# Fitting an antibody to a charged patch of carbamate kinase

This site on carbamate kinase posed a mixed chemical problem: arginines and acidic side chains lay beside hydrophobic residues and exposed loop backbone. An antibody had to accommodate all of them without crowding the surface or burying an unpaired charge.

Target: MLEGVAAVIDKDYASSLLARALGADLLLISTAVECAYRNFGRPEQEPLRTITASEGDQLIREGHFAAGSMLPKIRASIEFVRANGGIAIITDPPNITRALRGETGTRIIPD

Starting antibody Fv: VH: EVQLVESGGGLVQPGGSLRLSCAASGFTFRAHNMNWVRQAPGKGLEWVGFINFNDLLKTTEYSTSVKGRFTISRDNSKNTLYLQMNSLRAEDTAVYYCARQGPGASFDFWGQGTLVTVSS VL: DIQMTQSPSSLSASVGDRVTITCRASSSVYNLHWYQQKPGKAPKLLIYDASRLQSGVPSRFSGSGSGTDYTLTISSLQPEDFATYYCQQSSDGKSTFGQGTKLEIK

Folding the sequences together gives this model.
Amino acid sequence: MLEGVAAVIDKDYASSLLARALGADLLLISTAVECAYRNFGRPEQEPLRTITASEGDQLIREGHFAAGSMLPKIRASIEFVRANGGIAIITDPPNITRALRGETGTRIIPD
Amino acid sequence: EVQLVESGGGLVQPGGSLRLSCAASGFTFRAHNMNWVRQAPGKGLEWVGFINFNDLLKTTEYSTSVKGRFTISRDNSKNTLYLQMNSLRAEDTAVYYCARQGPGASFDFWGQGTLVTVSS
Amino acid sequence: DIQMTQSPSSLSASVGDRVTITCRASSSVYNLHWYQQKPGKAPKLLIYDASRLQSGVPSRFSGSGSGTDYTLTISSLQPEDFATYYCQQSSDGKSTFGQGTKLEIK
């Protein structure tokens, strides 16, 4: 099996399924924002840099993500990380290179 | 618990070579970018270089002080980070730390370091 | 390369004092972190992304700043805070440390 296959897919459902089928170590989800945020749209909004799959689940339960946009991306990321043991990155296209270096974006990692 | 253990330090002559290893445990090594940082005796911290979490992406970066002489590699199957040091100079004398990359490209866990002495 | 300059290079203070250490970047940075290093030990991350407290770090430590100017504050100095403090930035795949600030407790 190929190790280290990277997939950049803009559709939430398809991106997770494709990355898992390819046995990828990395799922990169391109979106309109530089990173995911806790408390999105509220005064206490904060960027999320690195979270574990379990932390992601907790943030979902606490209602931090918009249901029609970021929530599916976080959910797909958690599913990928748990299935493949790799990492997921959420960022916008101008920041892909920085996110790969860990300088920005949101990383979802195994527990 | 997260552990990083450096080894391979020692005394080496100028112009010589040395290979350092960093054994990682207590976390998913293949999910983290890794860095080497050094500290000359009585001096401050100096970043040496960076390697991406994934071998196939193979992105590395080096400080200008070591570029062309040092090579960072990793073996994700052995949970091990390496630093190959060639053309060593007296100013490379330092404690070399293995550092795990954390949020925002911070260094959230460090080994205890291994001493490299470059001396005639 | 981005240069990081810390001020002061050293200082002495008493238990209970409020201590402020500054870090200035030669150009604007986004990823600024603070470390504590005690003699004979590896550095320890205190603050990441200018103001976020690392897990397990006492709340008397705080960070602020943006762009080129950043500050680490210890609100009530404790005897165990005797150490050297470093700032660090990352950009374009490279990292740079400040020269360090040695804090001695009177």
């Amino acid at each position: 099996m190929l190790e280290g296959v990277a997939a950049v897919i803009d559709k939430d459902y398809a991106s997770s399924l494709l990355a898992r089928a390819l046995g990828a170590d990395l799922l990169l989800i391109s979106t309109a924002v530089e990173c995911a945020y806790r408390n999105f749209g509220r005064p206490e909004q904060e960027p999320l840099r690195t979270i574990t799959a379990s932390e992601g689940d907790q943030l979902i339960r606490e209602g931090h993500f918009a249901a029609g946009s970021m929530l599916p991306k976080i959910r797909a990321s958690i599913e990928f990380v748990r299935a493949n043991g790799g990492i997921a990155i959420i960022t916008d296209p101008p920041n892909i290179t920085r996110a790969l270096r860990g300088e920005t974006g949101t990383r979802i990692i195994p527990d | 618990e997260v552990q990083l253990v450096e080894s391979g330090g020692g005394l080496v002559q100028p112009g010589g070579s040395l290979r350092l290893s960093c054994a990682a445990s207590g976390f998913t090594f293949r999910a983290h970018n890794m860095n080497w940082v050094r500290q000359a005796p009585g001096k401050g911290l100096e970043w040496v270089g960076f390697i991406n979490f994934n071998d196939l992406l193979k992105t590395t970066e080096y400080s200008t002080s070591v570029k062309g002489r040092f090579t960072i590699s990793r073996d994700n199957s052995k949970n091990t980070l390496y630093l190959q040091m060639n053309s060593l100079r007296a100013e490379d004398t330092a404690v070399y730390y293995c550092a795990r990359q954390g949020p925002g490209a911070s260094f959230d866990f460090w080994g205890q370091g291994t001493l490299v002495t470059v001396s005639s | 390369d981005i240069q990081m300059t810390q001020s002061p290079s050293s200082l002495s203070a008493s238990v209970g004092d409020r201590v402020t250490i500054t870090c200035r970047a030669s150009s604007s940075v986004y990823n600024l972190h603070w470390y504590q290093q005690k003699p004979g030990k590896a550095p320890k991350l205190l603050i990441y992304d200018a103001s976020r407290l690392q897990s397990g770090v006492p709340s008397r430590f705080s960070g602020s700043g943006s762009g080129t100017d950043y500050t680490l504050t210890i609100s009530s100095l404790q005897p165990e805070d005797f150490a050297t403090y470093y700032c660090q930035q990352s950009s374009d795949g490279k990292s740079t440390f400040g020269q360090g600030t040695k804090l001695e407790i009177k």

Structures and binding outcomes were all computed predictions, and none was measured. Numbering ran sequentially along each chain. Each candidate was built on and compared with the reference, the best design so far, which was initially the starting antibody.

## 1. Light 30 and 91

Light p.Tyr30His and p.Ser91Arg replaced residues that grazed target Arg98 and Glu103, respectively. For this pair, predicted binding was steady, and the reference stood. His30 packed against Arg98, but the new arginine formed no salt bridge with Glu103 despite their opposite charges.

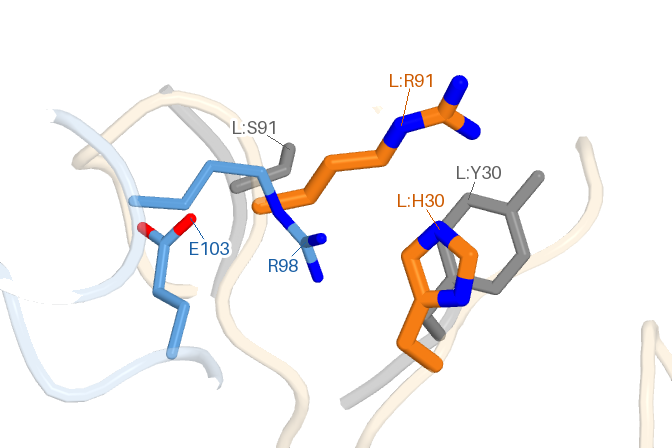
Light p.Tyr30His and p.Ser91Arg by target Arg98 and Glu103, with old side chains gray, new ones orange and target residues blue. Only one of the repeated predictions is pictured each time, with dashes for its possible hydrogen bonds; the text goes by what most predictions agree on, which may be fewer bonds.

## 2. Heavy 28 and 54

Heavy p.Thr28Phe altered a contact with target Pro110, and heavy p.Asn54Gly a faint one with target Asp25. With both, modelled affinity held steady, so neither was kept. Phe28 also reached target Gly85, and heavy residues 53, 55 and 56 engaged Asp25. Heavy Asn52 lost its hydrogen bond to target Leu100, perhaps cancelling these gains.

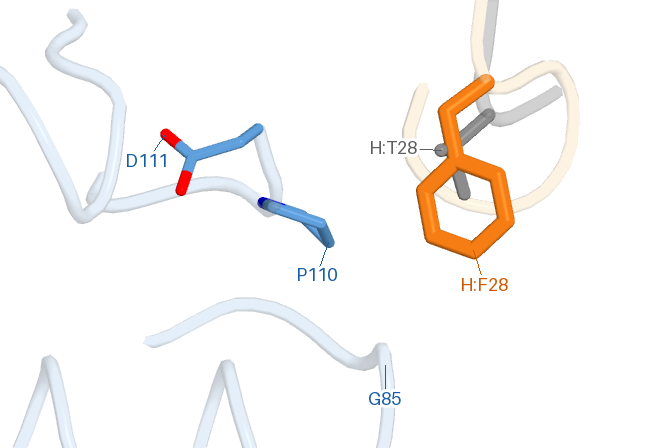
Heavy p.Thr28Phe by target Gly85, Pro110 and Asp111.

## 3. Heavy 104 and light 93

Heavy p.Gly104Thr and light p.Gly93Trp were examined together. The heavy glycine had brushed target Arg49, Gly102 and Glu103, while the light glycine's backbone hydrogen-bonded to Glu103. Predicted binding was greatly diminished, and the pair was dropped. No reliable complex emerged; tryptophan may have been too bulky for that close backbone approach.

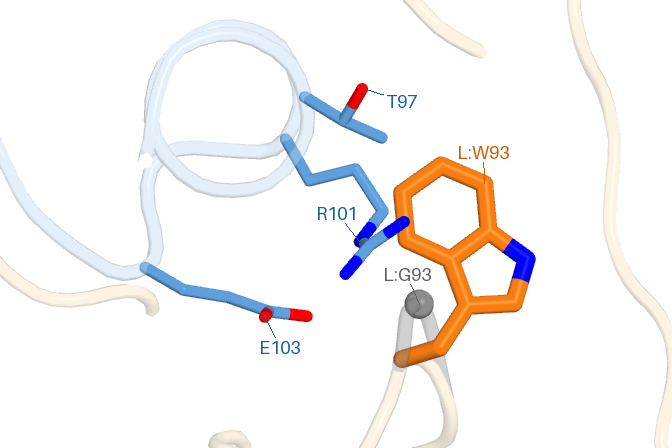
Light p.Gly93Trp, overlaid on the reference pose, by target Thr97, Arg101 and Glu103.

## 4. Heavy 105 and light 30

Heavy p.Ala105Val changed a residue that packed against target Glu103 and shared a backbone hydrogen bond with target Gly102. Light p.Tyr30Phe changed one near target Arg98. Under these replacements, computed binding was far worse, and both were discarded. Val105 touched Gly102 and Glu103 but lost the hydrogen bond. Phe30 moved to target Arg49, which lost its salt bridge to light Asp49, suggesting that the whole antibody had shifted.

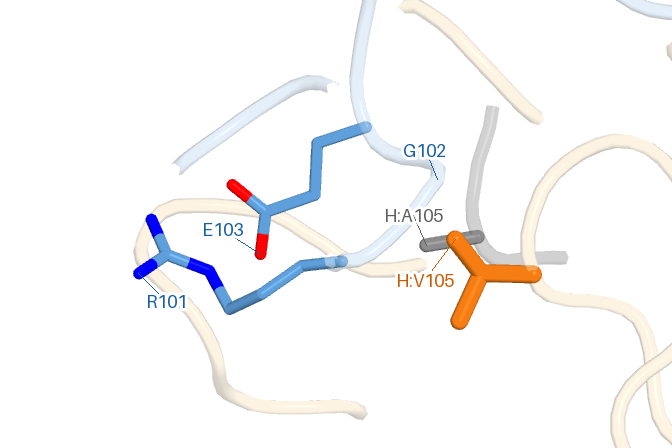
Heavy p.Ala105Val by target Arg101, Gly102 and Glu103.

## 5. Heavy 52 and 54

Heavy p.Asn52Ile removed a hydrogen bond to the target Leu100 backbone, and heavy p.Asn54Val replaced a residue skimming target Asp25. For this candidate, predicted binding was about level, leaving the reference unchanged. Ile52 packed against Leu100 and Val54 against target Ala6. Heavy Asn33 picked up a bond to the Leu100 backbone, possibly compensating.

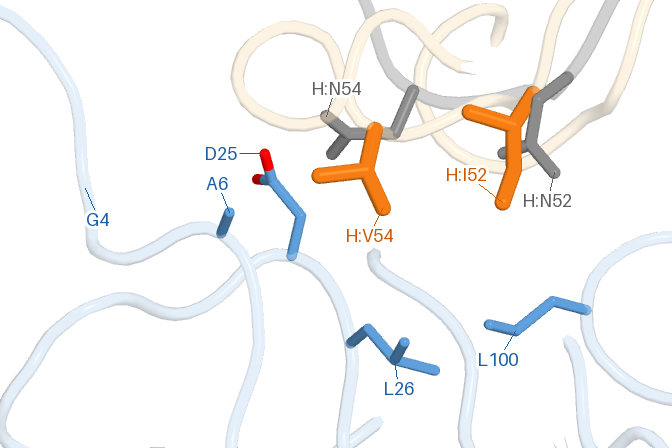
Heavy p.Asn52Ile and p.Asn54Val by target Ala6, Asp25 and Leu100.

## 6. Heavy 104 and 105

Heavy p.Gly104Leu and p.Ala105Gly changed neighbours facing target Gly102 and Glu103, where the alanine supplied a backbone bond and packing. With both, expected affinity fell sharply, and the reference stayed. The complex could not be placed confidently. Losing the alanine's methyl group may have loosened the loop, though neither replacement was tested alone.

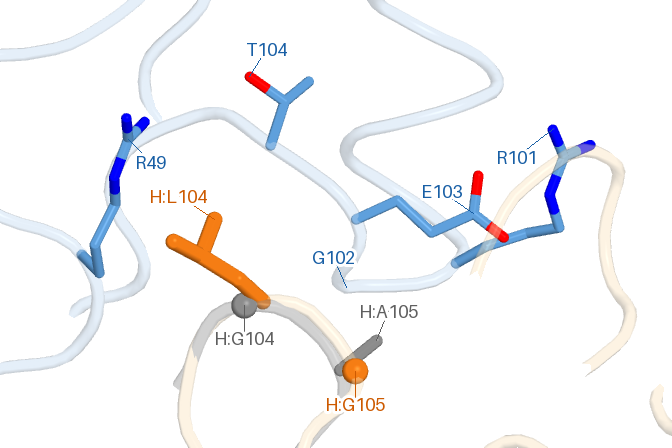
Heavy p.Gly104Leu and p.Ala105Gly by target Arg49, Gly102 and Glu103.

## 7. Heavy 33, 53 and 104

This candidate combined heavy p.Asn33Met, p.Phe53Leu and p.Gly104Arg. Asn33 had bonded to the target Arg101 backbone, Phe53 had rested on target Leu26 and Ile87, and Gly104 had lain near target Arg49. Modelled binding was essentially unaffected, and nothing was retained.

Met33 packed against target Arg101 and Gly102, while Leu53 kept only Ile87. Arg104 touched target Arg49 and Thr104 and bonded to the target Gly105 backbone. A long side chain evidently fitted, although repulsion from Arg49 may have offset its contacts.

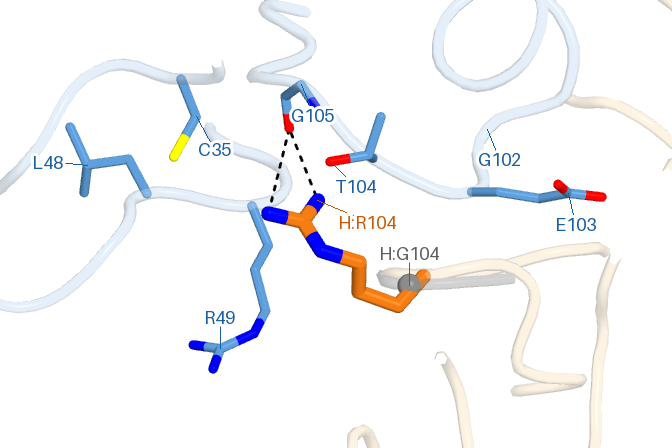
Heavy p.Gly104Arg by target Arg49, Thr104 and Gly105.

## 8. Heavy 104 and light 92

Heavy p.Gly104Glu added an acid near target Arg49 and Glu103. Light p.Asp92Ser removed one that formed a salt bridge with target Arg101 and a backbone bond to Glu103. Under this pair, predicted binding was much worse, and it was rejected. No dependable pose remained; the lost salt bridge and repulsion from Glu103 were both plausible causes.

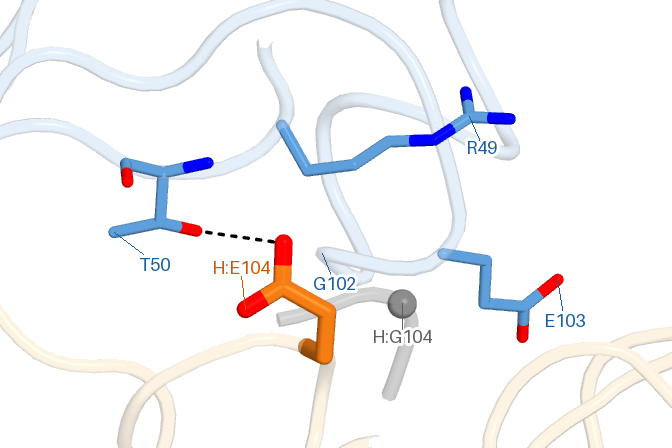
Heavy p.Gly104Glu by target Arg49, Thr50 and Glu103.

## 9. Heavy 33 and light 92

Heavy p.Asn33Arg and light p.Asp92Asn changed two partners of target Arg101, one bonded to its backbone and one paired with its charge. For these replacements, computed binding was far lower, so the reference remained. The placement became uncertain, possibly because both made the antibody more positive beside target arginines.

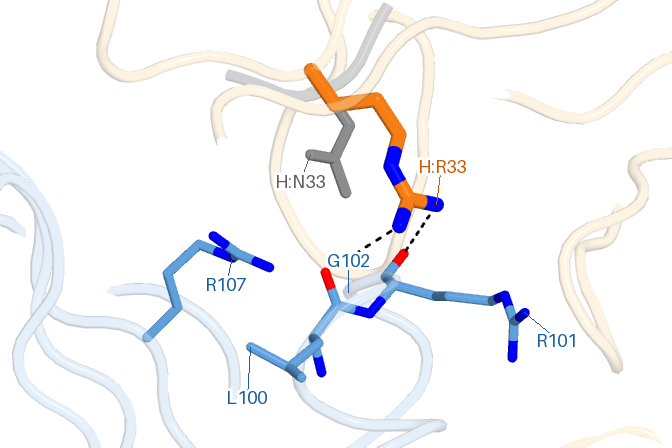
Heavy p.Asn33Arg by target Arg101 and Arg107.

## 10. Heavy 54 and 105

Heavy p.Asn54Tyr enlarged a residue near target Asp25, while heavy p.Ala105Asn enlarged the one against target Gly102 and Glu103. With both, predicted affinity fell steeply, and neither was adopted. No convincing complex formed. Every candidate altering Ala105 had fared badly, hinting at a tight fit there, although each carried a second replacement.

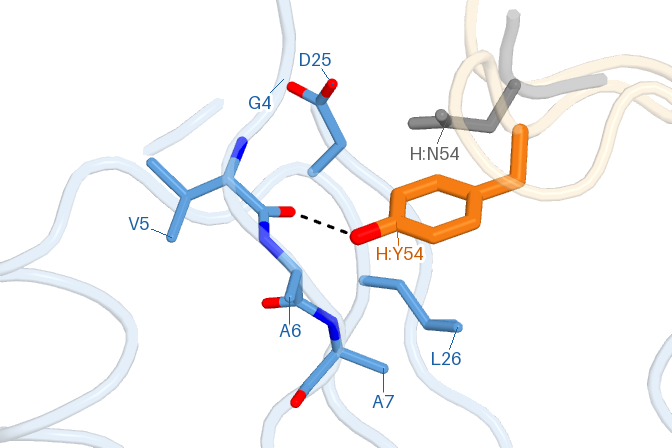
Heavy p.Asn54Tyr by target Ala6, Asp25 and Leu26.

## 11. Heavy 50 with light 30 and 93

Heavy p.Phe50Leu, light p.Tyr30Phe and light p.Gly93Arg were examined next. The original residues had packed against target Arg101, grazed target Arg98 and bonded to target Glu103, respectively. Modelled binding was severely diminished, and all were dropped. Without a trustworthy pose, crowding at light 93 and loss of an aromatic face against arginine remained untested explanations.

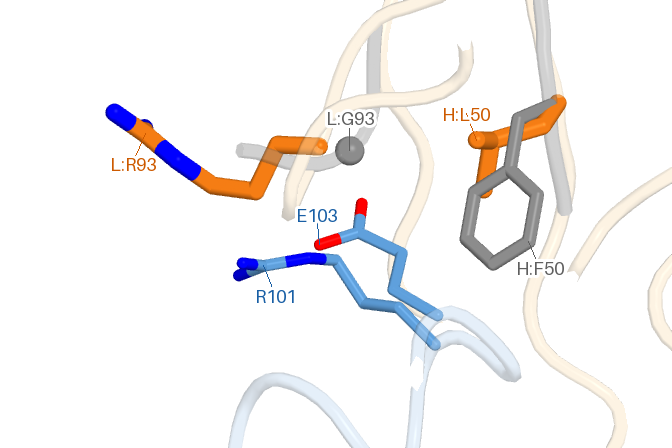
Light p.Gly93Arg and heavy p.Phe50Leu, overlaid on the reference pose, by target Arg101 and Glu103.

## 12. Heavy 53 and 103

Heavy p.Phe53Ile replaced the ring against target Leu26 and Ile87, and heavy p.Pro103Asp the proline against target Arg49. Under this pair, predicted binding was better, and the candidate became the reference.

Ile53 kept only Ile87, while heavy Ala31 gained contact with target Ile109. Asp103 still packed against Arg49 and added hydrogen bonds to the side chain and backbone of target Thr50. An acid accepting hydrogen bonds beside a positive residue plausibly helped, though its contribution was not isolated.

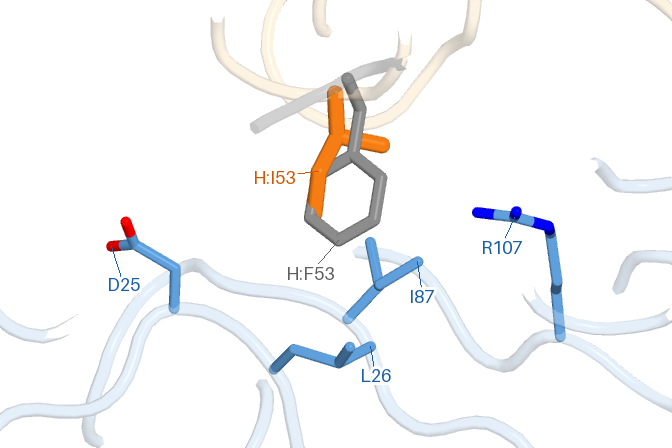
Heavy p.Phe53Ile by target Leu26 and Ile87.

## 13. Heavy 33 and 104 with light 30

Heavy p.Asn33Asp, heavy p.Gly104Leu and light p.Tyr30His came together. In the new reference, Asn33 bonded to the target Arg101 backbone, Gly104 brushed target Gly102 and Glu103, and Tyr30 packed against target Arg98. For this trio, computed binding was higher, and all were carried forward.

Asp33 formed a salt bridge with target Arg107, Leu104 packed against target Arg49, and His30 retained Arg98. These gains apparently outweighed losing heavy Ala105's packing on Glu103 and light Asp49's salt bridge to Arg49. Leucine's acceptance suggested that candidate 6 had suffered from its accompanying glycine or its different background.

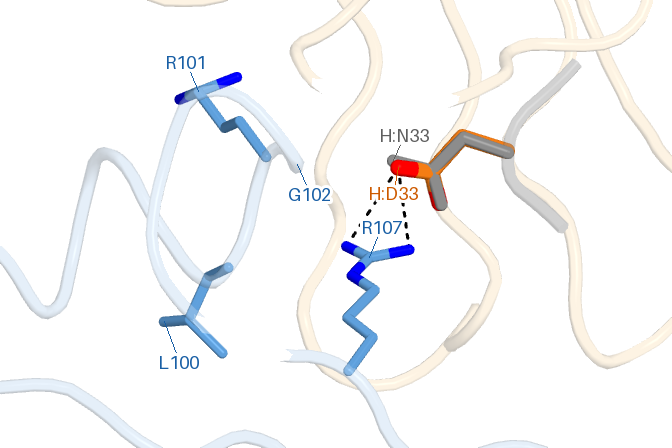
Heavy p.Asn33Asp by target Arg101 and Arg107.

## 14. Heavy 28, 31 and 52

Heavy p.Thr28Pro, p.Ala31Tyr and p.Asn52Lys replaced residues contacting target Pro110, Ile109 and the Leu100 backbone, respectively. With these, expected affinity fell far, and candidate 13 remained the reference.

Tyr31 bonded to target Gly85 and packed against target Ile87 and Pro110, but Pro28 lost contact and Lys52 scarcely reached the target. Heavy Arg30 lost Gly85, and heavy Phe50 lost target Arg101. The tyrosine may have displaced established contacts, while lysine probably suited the nearby arginines poorly.

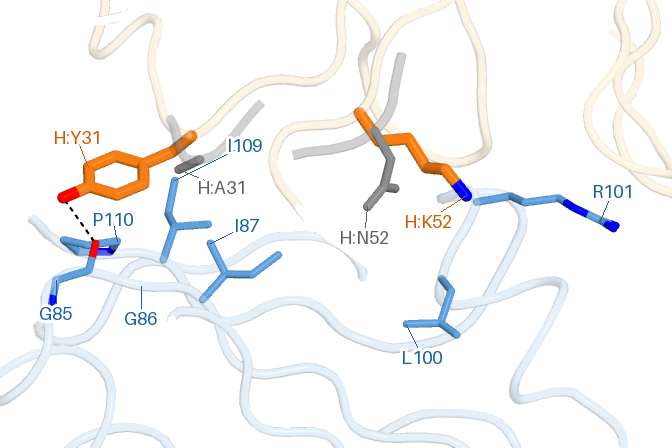
Heavy p.Ala31Tyr and p.Asn52Lys by target Gly85, Ile87, Leu100 and Arg101.

## 15. Heavy 52 and light 90

Heavy p.Asn52Ile again removed the bond to target Leu100, now alongside light p.Ser90Gly, at a residue skimming target Glu103. Predicted binding was diminished, and the pair was set aside. Ile52 only grazed Leu100, Gly90 stayed marginal, and light His30 lost target Arg98. Unlike in candidate 5, no new contact appeared to compensate.

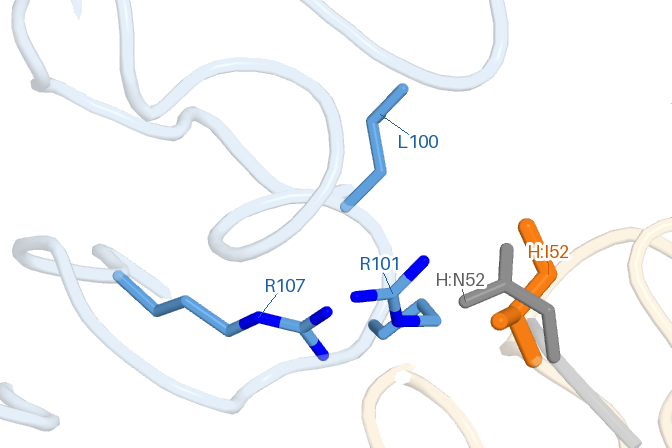
Heavy p.Asn52Ile by target Leu100, Arg101 and Arg107.

## 16. Heavy 52 and 54

Heavy p.Asn52Gly and p.Asn54Ser shortened residues that bonded to the backbones of target Leu100 and Ala6, respectively. Under this pair, modelled binding was better, and it entered the reference.

Gly52 made no lasting contact and Ser54 only faint ones. Heavy Ala31 gained target Ile87 and heavy Ala105 regained target Glu103, but heavy Asp55 approached the like-charged target Asp25. The local contacts did not explain the gain; smaller residues perhaps let the loops settle.

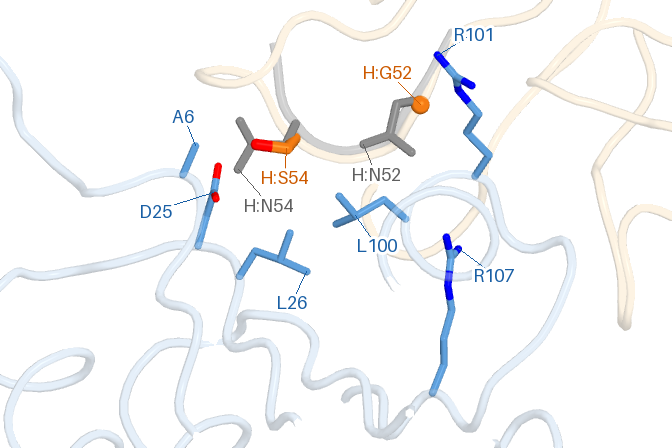
Heavy p.Asn52Gly and p.Asn54Ser by target Ala6, Asp25 and Leu100.

## What the predictions favored

Candidate 16 was the best overall, with a confidently modelled interface and far better predicted binding than the start. It carried heavy p.Asn33Asp, p.Asn52Gly, p.Phe53Ile, p.Asn54Ser, p.Pro103Asp and p.Gly104Leu, plus light p.Tyr30His.

Final antibody Fv: VH: EVQLVESGGGLVQPGGSLRLSCAASGFTFRAHDMNWVRQAPGKGLEWVGFIGISDLLKTTEYSTSVKGRFTISRDNSKNTLYLQMNSLRAEDTAVYYCARQGDLASFDFWGQGTLVTVSS VL: DIQMTQSPSSLSASVGDRVTITCRASSSVHNLHWYQQKPGKAPKLLIYDASRLQSGVPSRFSGSGSGTDYTLTISSLQPEDFATYYCQQSSDGKSTFGQGTKLEIK

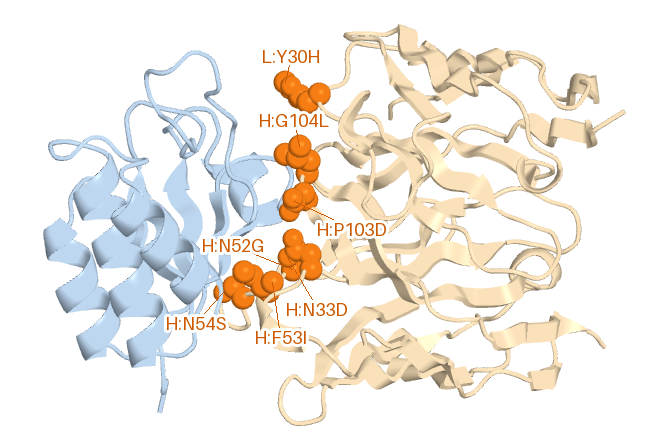
The final complex, with the target pale blue, the antibody pale orange and the changed side chains as orange spheres.

The predictions favored acids near the target's arginines: heavy Asp33 at Arg107, heavy Asp103 at Arg49 and Thr50, and the framework's heavy Glu61 at Arg101. Light Arg52 supplied the opposite charge for target Glu46. Packing came from aromatic heavy Phe50 against target Arg101, light His30 against Arg98, heavy Leu104 against Arg49, and heavy Ala31 and Ile53 against Ile87. Small residues suited heavy 52 and 54 as a pair.

The target loop from Arg101 to Glu103 was held by hydrogen bonds from heavy Gln101 and Ala105 and light Asn31, Asp92 and Gly93. Because replacements always came in groups, the warnings applied to combinations. The predictions disfavored those that altered heavy Ala105, enlarged light Gly93, neutralized light Asp92, put phenylalanine at light 30, or brought positive charge to heavy 33 or 52.